# Antibody Fv design against a bacterial diamine N-acetyltransferase

Target, diamine N-acetyltransferase: MLLRDEVLVRLAAEEDIPRLAELLALLFAQEADFRPDRKRQESGLRRILEEPKVGRIYCALSGTRIVGMASLLFTVSTAEGGAAGWLEDMIVDPRWRGRGIGERLLQEVIQGARAASCRRLTLLTDGANAAAIRFYSRAGFLPSAMIPLRLPL

Starting Fv, with heavy (HC) and light (LC) chains each numbered sequentially: VH: EVQLVESGGGLVQPGGSLRLSCAASGFTNNDIYTHWVRQAPGKGLEWVASILPVVDKIYYADSVKGRFTISADTSKNTAYLQMNSLRAEDTAVYYCARDDTGPYDDGGGREIYWGQGTLVTVSS VL: DIQMTQSPSSLSASVGDRVTITCRASQDIGSYLAWYQQKPGKAPKLLIYSANILQSGVPSRFSGSRSGTDFTLTISSLQPEDFATYYCQQDYSDDDPWTFGQGTKVEIK

A model of the two together, with the target as the first chain:
Amino acid sequence: MLLRDEVLVRLAAEEDIPRLAELLALLFAQEADFRPDRKRQESGLRRILEEPKVGRIYCALSGTRIVGMASLLFTVSTAEGGAAGWLEDMIVDPRWRGRGIGERLLQEVIQGARAASCRRLTLLTDGANAAAIRFYSRAGFLPSAMIPLRLPL
Amino acid sequence: EVQLVESGGGLVQPGGSLRLSCAASGFTNNDIYTHWVRQAPGKGLEWVASILPVVDKIYYADSVKGRFTISADTSKNTAYLQMNSLRAEDTAVYYCARDDTGPYDDGGGREIYWGQGTLVTVSS
Amino acid sequence: DIQMTQSPSSLSASVGDRVTITCRASQDIGSYLAWYQQKPGKAPKLLIYSANILQSGVPSRFSGSRSGTDFTLTISSLQPEDFATYYCQQDYSDDDPWTFGQGTKVEIK
Repeated sequence: MLLRDEVLVRLAAEEDIPRLAELLALLFAQEADFRPDRKRQESGLRRILEEPKVGRIYCALSGTRIVGMASLLFTVSTAEGGAAGWLEDMIVDPRWRGRGIGERLLQEVIQGARAASCRRLTLLTDGANAAAIRFYSRAGFLPSAMIPLRLPL
Repeated sequence: EVQLVESGGGLVQPGGSLRLSCAASGFTNNDIYTHWVRQAPGKGLEWVASILPVVDKIYYADSVKGRFTISADTSKNTAYLQMNSLRAEDTAVYYCARDDTGPYDDGGGREIYWGQGTLVTVSS
Repeated sequence: DIQMTQSPSSLSASVGDRVTITCRASQDIGSYLAWYQQKPGKAPKLLIYSANILQSGVPSRFSGSRSGTDFTLTISSLQPEDFATYYCQQDYSDDDPWTFGQGTKVEIK
């Protein structure tokens, strides 16, 4: 049993951007060196919405209020010979946590990746975040031996 | 272990001021609300104020708006309730509470924690 | 603003009784209602969240239900440790994150 009968998940639209940026601020505030920039976050959201082949943004609503989000971004995998998906920006408003909204968002991302013919769905999470790892493992995600390396440009 | 400890309660005359503190330790999330809830002797629970410091969201009950100010110092993991213009009806045990439930539905339920409360008595 | 009206304000019951407490929201809050138990001198303890989901570690004799804006807490067979005051609480509103009902005191008969 995932959600109560009053939560809808849909694709985001342009008018949702201010609220989605508020949710992203919660997510990014946990990073040690991150400095919030509302205009930069809104610009990133708009770029995804303007180009459907870049990705999808899912939002969960309680009534008219957006209470959670998740992003599905697309790449091409030469190893798979086709599309691959990345799960990004999974966040639920603190007041709506513990109610299955995260699970509902995850299932919509998985379904969206399948509908886009993605051969896999990848995410990154902090190795110390046991709650996230348990959550994604229940949905069938498997750990990777790969370590991400980042070069600032 | 997760703990919330309220302090700063005491006896004060009407019109006086007190500042309550809610010191937190052991919490895993920093994007969570702190709530103040009070309970007058023999009465029910009354929500007072809430703060989400990471995005500066603050809420007050109508009964305290303009007299009480909630704040937080995230570097000390402490929330504060500044109570001014105190009245006899503000006499209560003041609890702080936090909902440390993460965004992931991992089957662990809610992670709501309460302190043991601090008594505020407003009396001549 | 959302108001939560509990009934009854108190009740007397014997060990083994079935106890039902109701809570009505002044507007639609969906299933965003919690039930708390409080014993004298103690902080409240969460029993049920999202109207009908039992908190971890809470005995299965406790259950919750929703019909529209009416919410019910049921204790199927009252135990000695269940004599306490019970509160419903909404956590839906944009203006007041938490609103409590006035409480129901369950006393031994």

All structures and binding effects here are computer predictions, not measurements.

Candidate 1. Think of HC I32Y with HC G102W as a large downgrade to predicted binding. Originally, I32 in CDR-H1 grazes target R97, and G102 in CDR-H3 grazes target R97 and G98. The mutant has no reliable pose. Two new aromatic rings may crowd this target loop, though neither is tested alone.

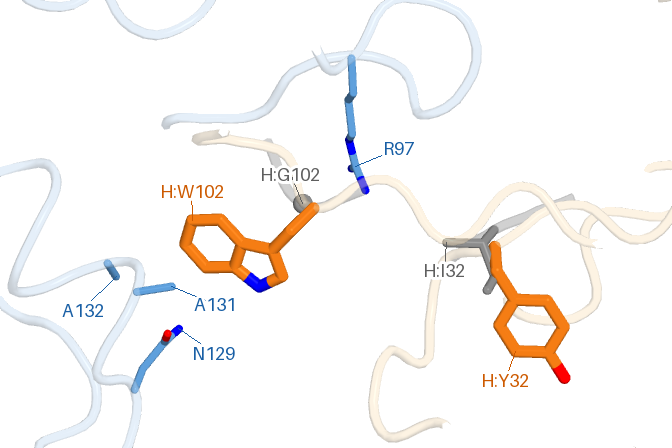
HC G102W and I32Y near target R97, N129, A131 and A132, with old side chains gray, new ones orange and target residues blue. These views use one predicted model apiece and draw its polar contacts as dashes; the text follows the consensus of the predictions, so the two can differ.

Candidate 2. Once HC G102I and LC Y92D are introduced, the predicted interaction weakens sharply. Y92 in CDR-L3 lightly contacts target R95 and W96 beforehand, and no dependable placement emerges afterward. A branched side chain may fit poorly at HC 102, or replacing the LC ring with a charge may be costly.

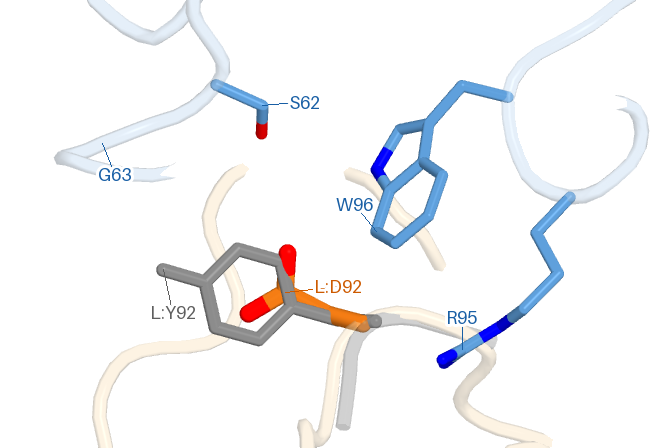
LC Y92D beside target S62, G63, R95 and W96.

Candidate 3. HC T101L, D106H and G107E — predicted call: much worse. In the unmutated CDR-H3, T101 rests on target R97, D106 contacts target A131 and forms a salt bridge with R134, and G107 skims target R138. The mutant cannot be placed with confidence. Losing the charge pair is one plausible cause among three simultaneous changes.

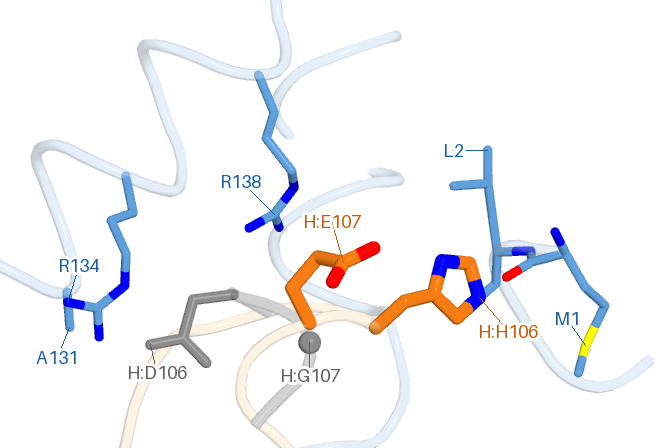
HC D106H and G107E laid onto the earlier design's pose, with target M1, L2, A131, R134 and R138.

Candidate 4. HC V54I with HC G102D, within the binding region, is predicted to favor binding. In CDR-H2, I54 sits against target A29 as valine does. D102 brushes target R97 and R134, where glycine brushes R97 and G98. Nearby, HC Y104 gains a hydrogen bond to target N129, and HC D105 gains packing on target V92 and R97, although HC P103 loses its packing on V92. An acid may suit these arginine-rich surroundings, but the credit cannot be divided. Both mutations carry forward in the best design so far.

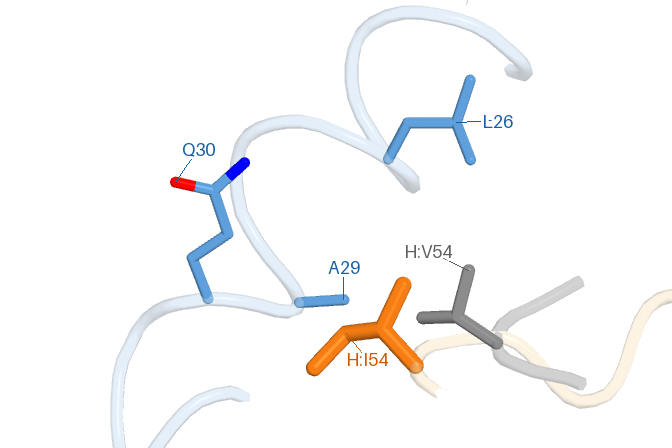
HC V54I beside target L26, A29 and Q30.

Candidate 5. Think of HC P103D with LC N52D and D91Y as a severe downgrade to modelled binding. Beforehand, P103 makes a backbone hydrogen bond to target R97, N52 in CDR-L2 just reaches target M1, and D91 in CDR-L3 forms a salt bridge with target R99. No trustworthy pose remains. Tyrosine cannot supply that salt bridge, and either new acid could add to the loss.

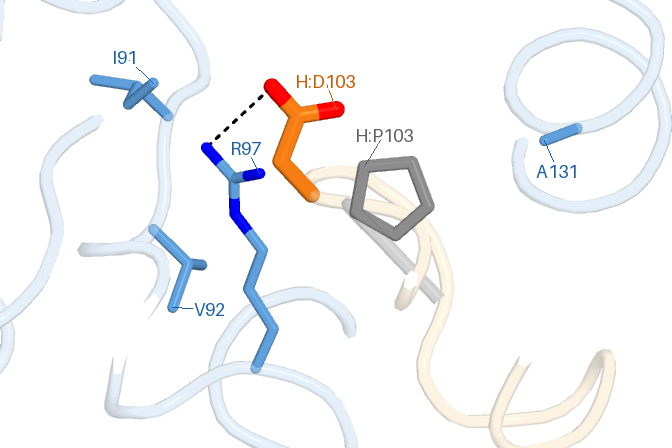
HC P103D beside target I91, V92, R97 and A131.

Candidate 6. Once HC Y104L and D105L are introduced in CDR-H3, the computed interaction weakens greatly. Y104 normally lies against target A131, A132 and F135 and hydrogen-bonds to N129. D105 nestles into the target's glycine-rich loop, hydrogen-bonding to the backbone from G98 to I101. The mutant's position is uncertain. Backbone NH groups make a good site for a carboxylate, and leucine's side chain cannot accept their bonds, which may explain part of the drop.

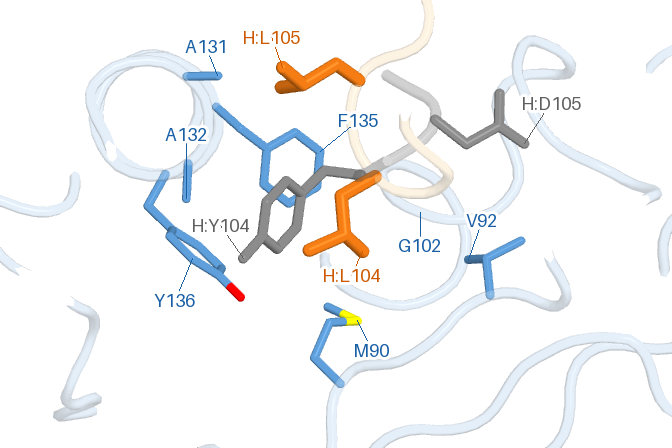
HC D105L and Y104L among target M90, V92, G102, A131, A132, F135 and Y136.

Candidate 7. HC Y104F — predicted call: worse. The ring keeps target A132 and F135 and trades A131 for M90, but the hydrogen bond to N129 disappears. Neighboring HC D105 loses its contact with target V92 and a backbone bond to target G102. The hydroxyl, the only group removed, may help position the ring and its loop.

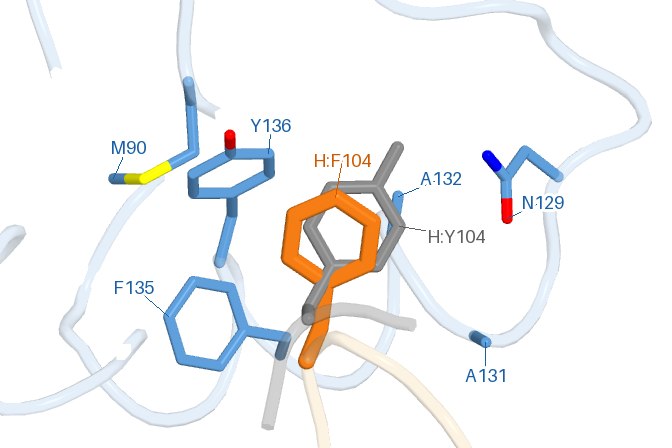
HC Y104F among target M90, N129, A131, A132, F135 and Y136.

Candidate 8. The combination of HC L52Y, D105P and D106N strongly disfavors predicted binding. In the best design so far, L52 in CDR-H2 grazes target L26 and P94, D105 grips the glycine-rich loop, and D106 lies on target F135 and pairs with R138. The mutant yields no credible pose. Removing two acids, with a proline that also lacks a backbone NH, probably undermines CDR-H3, though the larger Y52 may contribute.

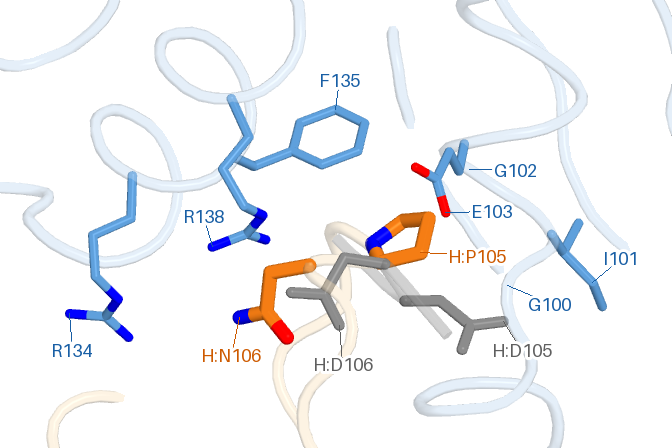
HC D105P and D106N near target G100, I101, G102, E103, R134, F135 and R138.

Candidate 9. Think of LC G30L as an upgrade to predicted binding. Glycine at this CDR-L1 position has no lasting target contact, while leucine lightly touches target E6, S62 and G63. It may fill a little space or steady its loop, but such faint contacts do not fully explain the gain. The mutation joins the best design so far.

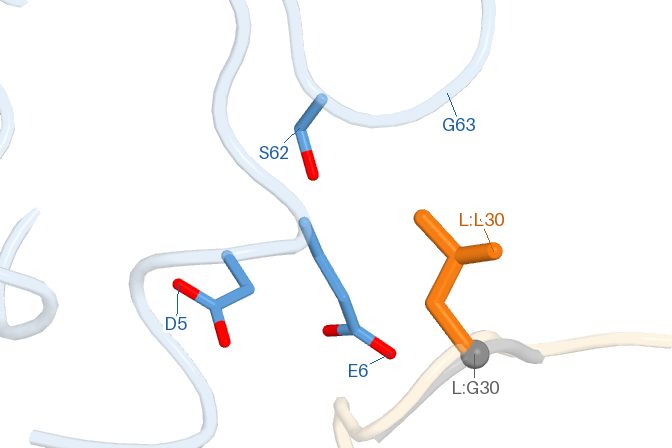
LC G30L near target D5, E6, S62 and G63.

Candidate 10. Once HC T101S, HC P103M and LC N52S are introduced, the predicted interaction strengthens. S101 keeps threonine's contact with target R97. M103 replaces proline's backbone bond to R97 with packing across target M90, I91, V92 and R97. LC S52 loses asparagine's faint contact with target L2 and L3. HC D102 and Y104 gain backbone hydrogen bonds to target G98 and R138, respectively, while Y104 gives up its bond to target N129. Flexible, nonpolar methionine plausibly suits this largely hydrophobic patch, although its effect is not isolated. All three mutations carry forward.

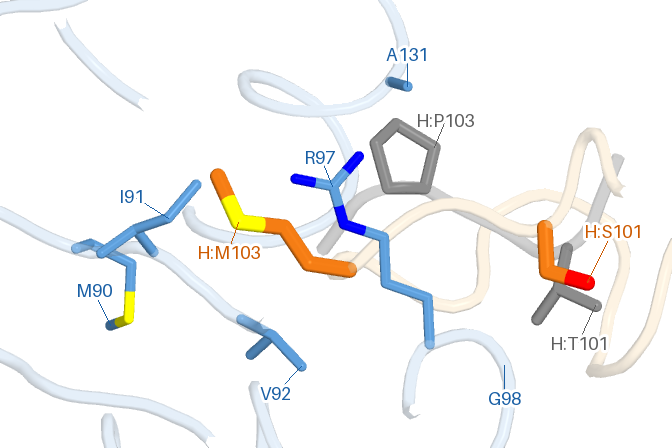
HC P103M and T101S near target M90, I91, V92, R97, G98 and A131.

Candidate 11. HC I54H — predicted call: about the same. Isoleucine rests against target A29 and Q30, whereas histidine only grazes A29. Since reduced packing costs little, this CDR-H2 position seems to carry little of the interface. The best design so far keeps I54.

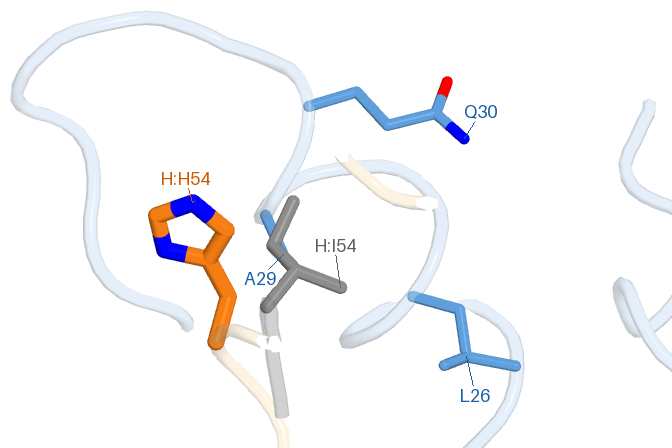
HC I54H beside target L26, A29 and Q30.

Candidate 12. HC Y33N with HC R110V, within the binding region, is predicted to disfavor binding heavily. Y33 in CDR-H1 normally covers target P94 and R95. R110 in CDR-H3 hydrogen-bonds to the backbone of target R97 and lies along G98 and R99. No reliable pose survives. Valine removes a like charge near target R99, but the shorter side chains probably sacrifice more in packing and hydrogen bonding.

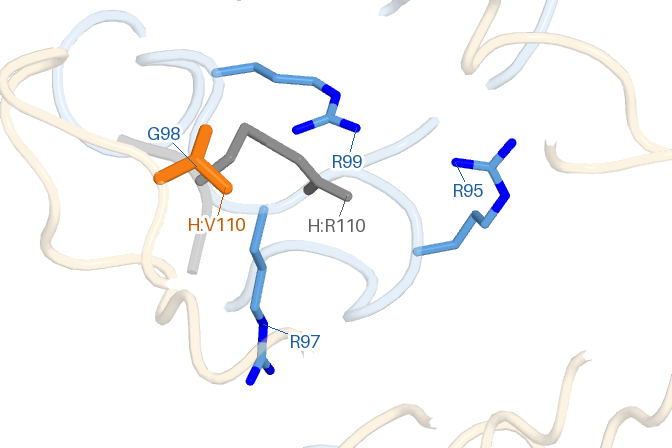
HC R110V near target R95, R97, G98 and R99.

Candidate 13. Think of HC G109Y as a major downgrade to expected binding. Like glycine, tyrosine only skims target G98, and the losses appear elsewhere in CDR-H3. HC D105 loses its bond to the G98 backbone, and HC D106 loses its packing on target A131 and salt bridge with R134, although HC Y104 gains contact with target Y136. Glycine's small size or flexibility may let the loop seat its acids.

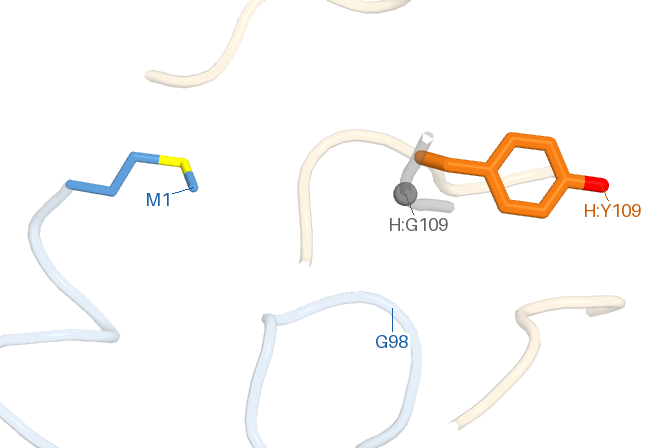
HC G109Y near target M1 and G98.

Candidate 14. Once HC M103P and Y104F are introduced, the modelled interaction weakens. The restored proline keeps target R97 but loses M90, I91 and V92. F104 contacts target M90 and F135, without tyrosine's packing on A131 and A132 or its backbone bond to R138. HC D31 gains bonds to target Q30 and R97, evidently too little to compensate. The result agrees with candidate 7, though either mutation could contribute here.

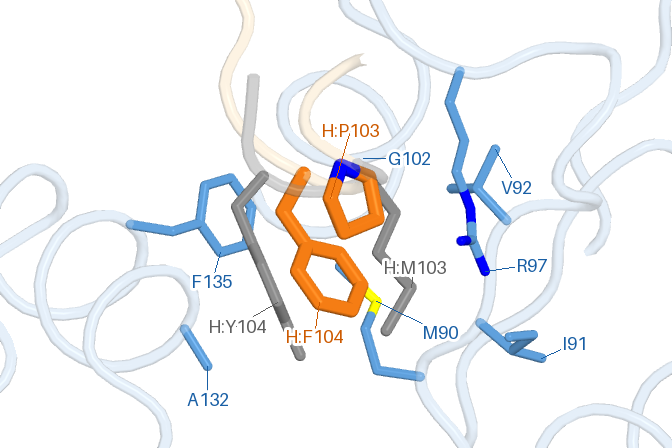
HC Y104F and M103P among target M90, I91, V92, R97, G102, A132 and F135.

Candidate 15. HC L52V, HC D99V and LC Y32F — predicted call: far worse. Beforehand, L52 grazes target L26 and P94, and D99 in CDR-H3 grazes P94. Y32 in CDR-L1 fits against target L2, S62, W96 and R99, hydrogen-bonding to S62. The mutant has no dependable placement. Phenylalanine cannot make that side-chain bond, but the HC mutations might also disturb their loops.

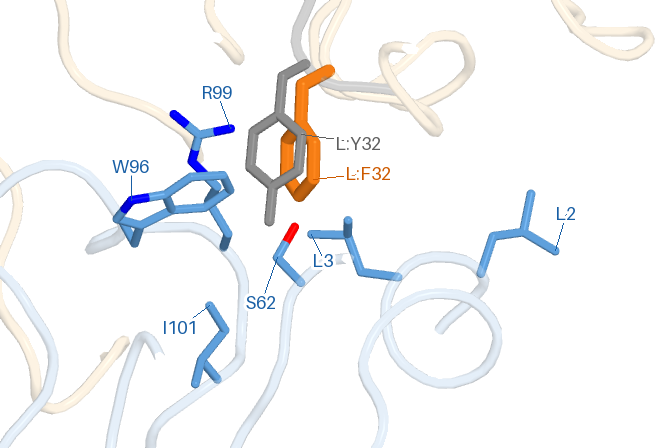
LC Y32F among target L2, L3, S62, W96, R99 and I101.

The best design overall is candidate 10, carrying HC V54I, T101S, G102D and P103M and LC G30L and N52S. Its predicted binding is far better than that of the starting Fv, and its interface is modelled with confidence.

Final sequence: VH: EVQLVESGGGLVQPGGSLRLSCAASGFTNNDIYTHWVRQAPGKGLEWVASILPIVDKIYYADSVKGRFTISADTSKNTAYLQMNSLRAEDTAVYYCARDDSDMYDDGGGREIYWGQGTLVTVSS VL: DIQMTQSPSSLSASVGDRVTITCRASQDILSYLAWYQQKPGKAPKLLIYSASILQSGVPSRFSGSRSGTDFTLTISSLQPEDFATYYCQQDYSDDDPWTFGQGTKVEIK

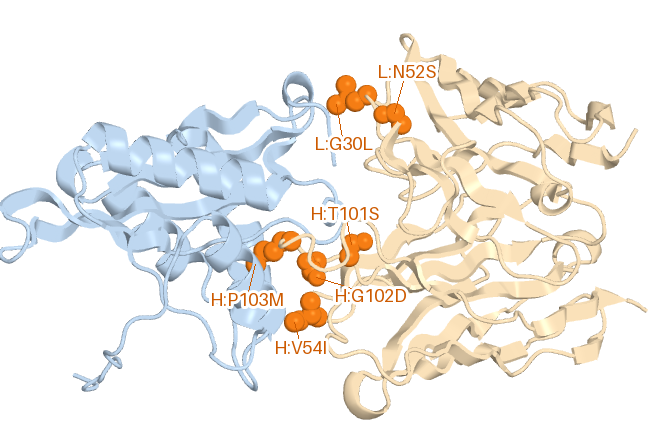
The final complex, with the target pale blue, the binder pale orange and side chains that differ from the start as orange spheres.

Against this target, the predictions favor a CDR-H3 that combines nonpolar packing with well-placed acids. That means methionine at HC 103 against target M90 to V92, tyrosine at HC 104 against target A131, A132 and F135, and aspartates at HC 105 and 106 for the G98 to G100 backbone and R134. Around this core, the favored design keeps HC Y33 on target P94 and R95, HC R110 along target R97 to R99, LC Y32 bonded to target S62, and LC D91 paired with target R99. Leucine is preferred to glycine at LC 30, while HC 54 accepts isoleucine or histidine.

The clearest changes to avoid, each predicted to hurt alone, are phenylalanine at HC 104 and tyrosine in place of glycine at HC 109. The predictions also disfavor large hydrophobic residues at HC 102 and removal of the acids at HC 105, HC 106 or LC 91, although that evidence comes only from combined mutations.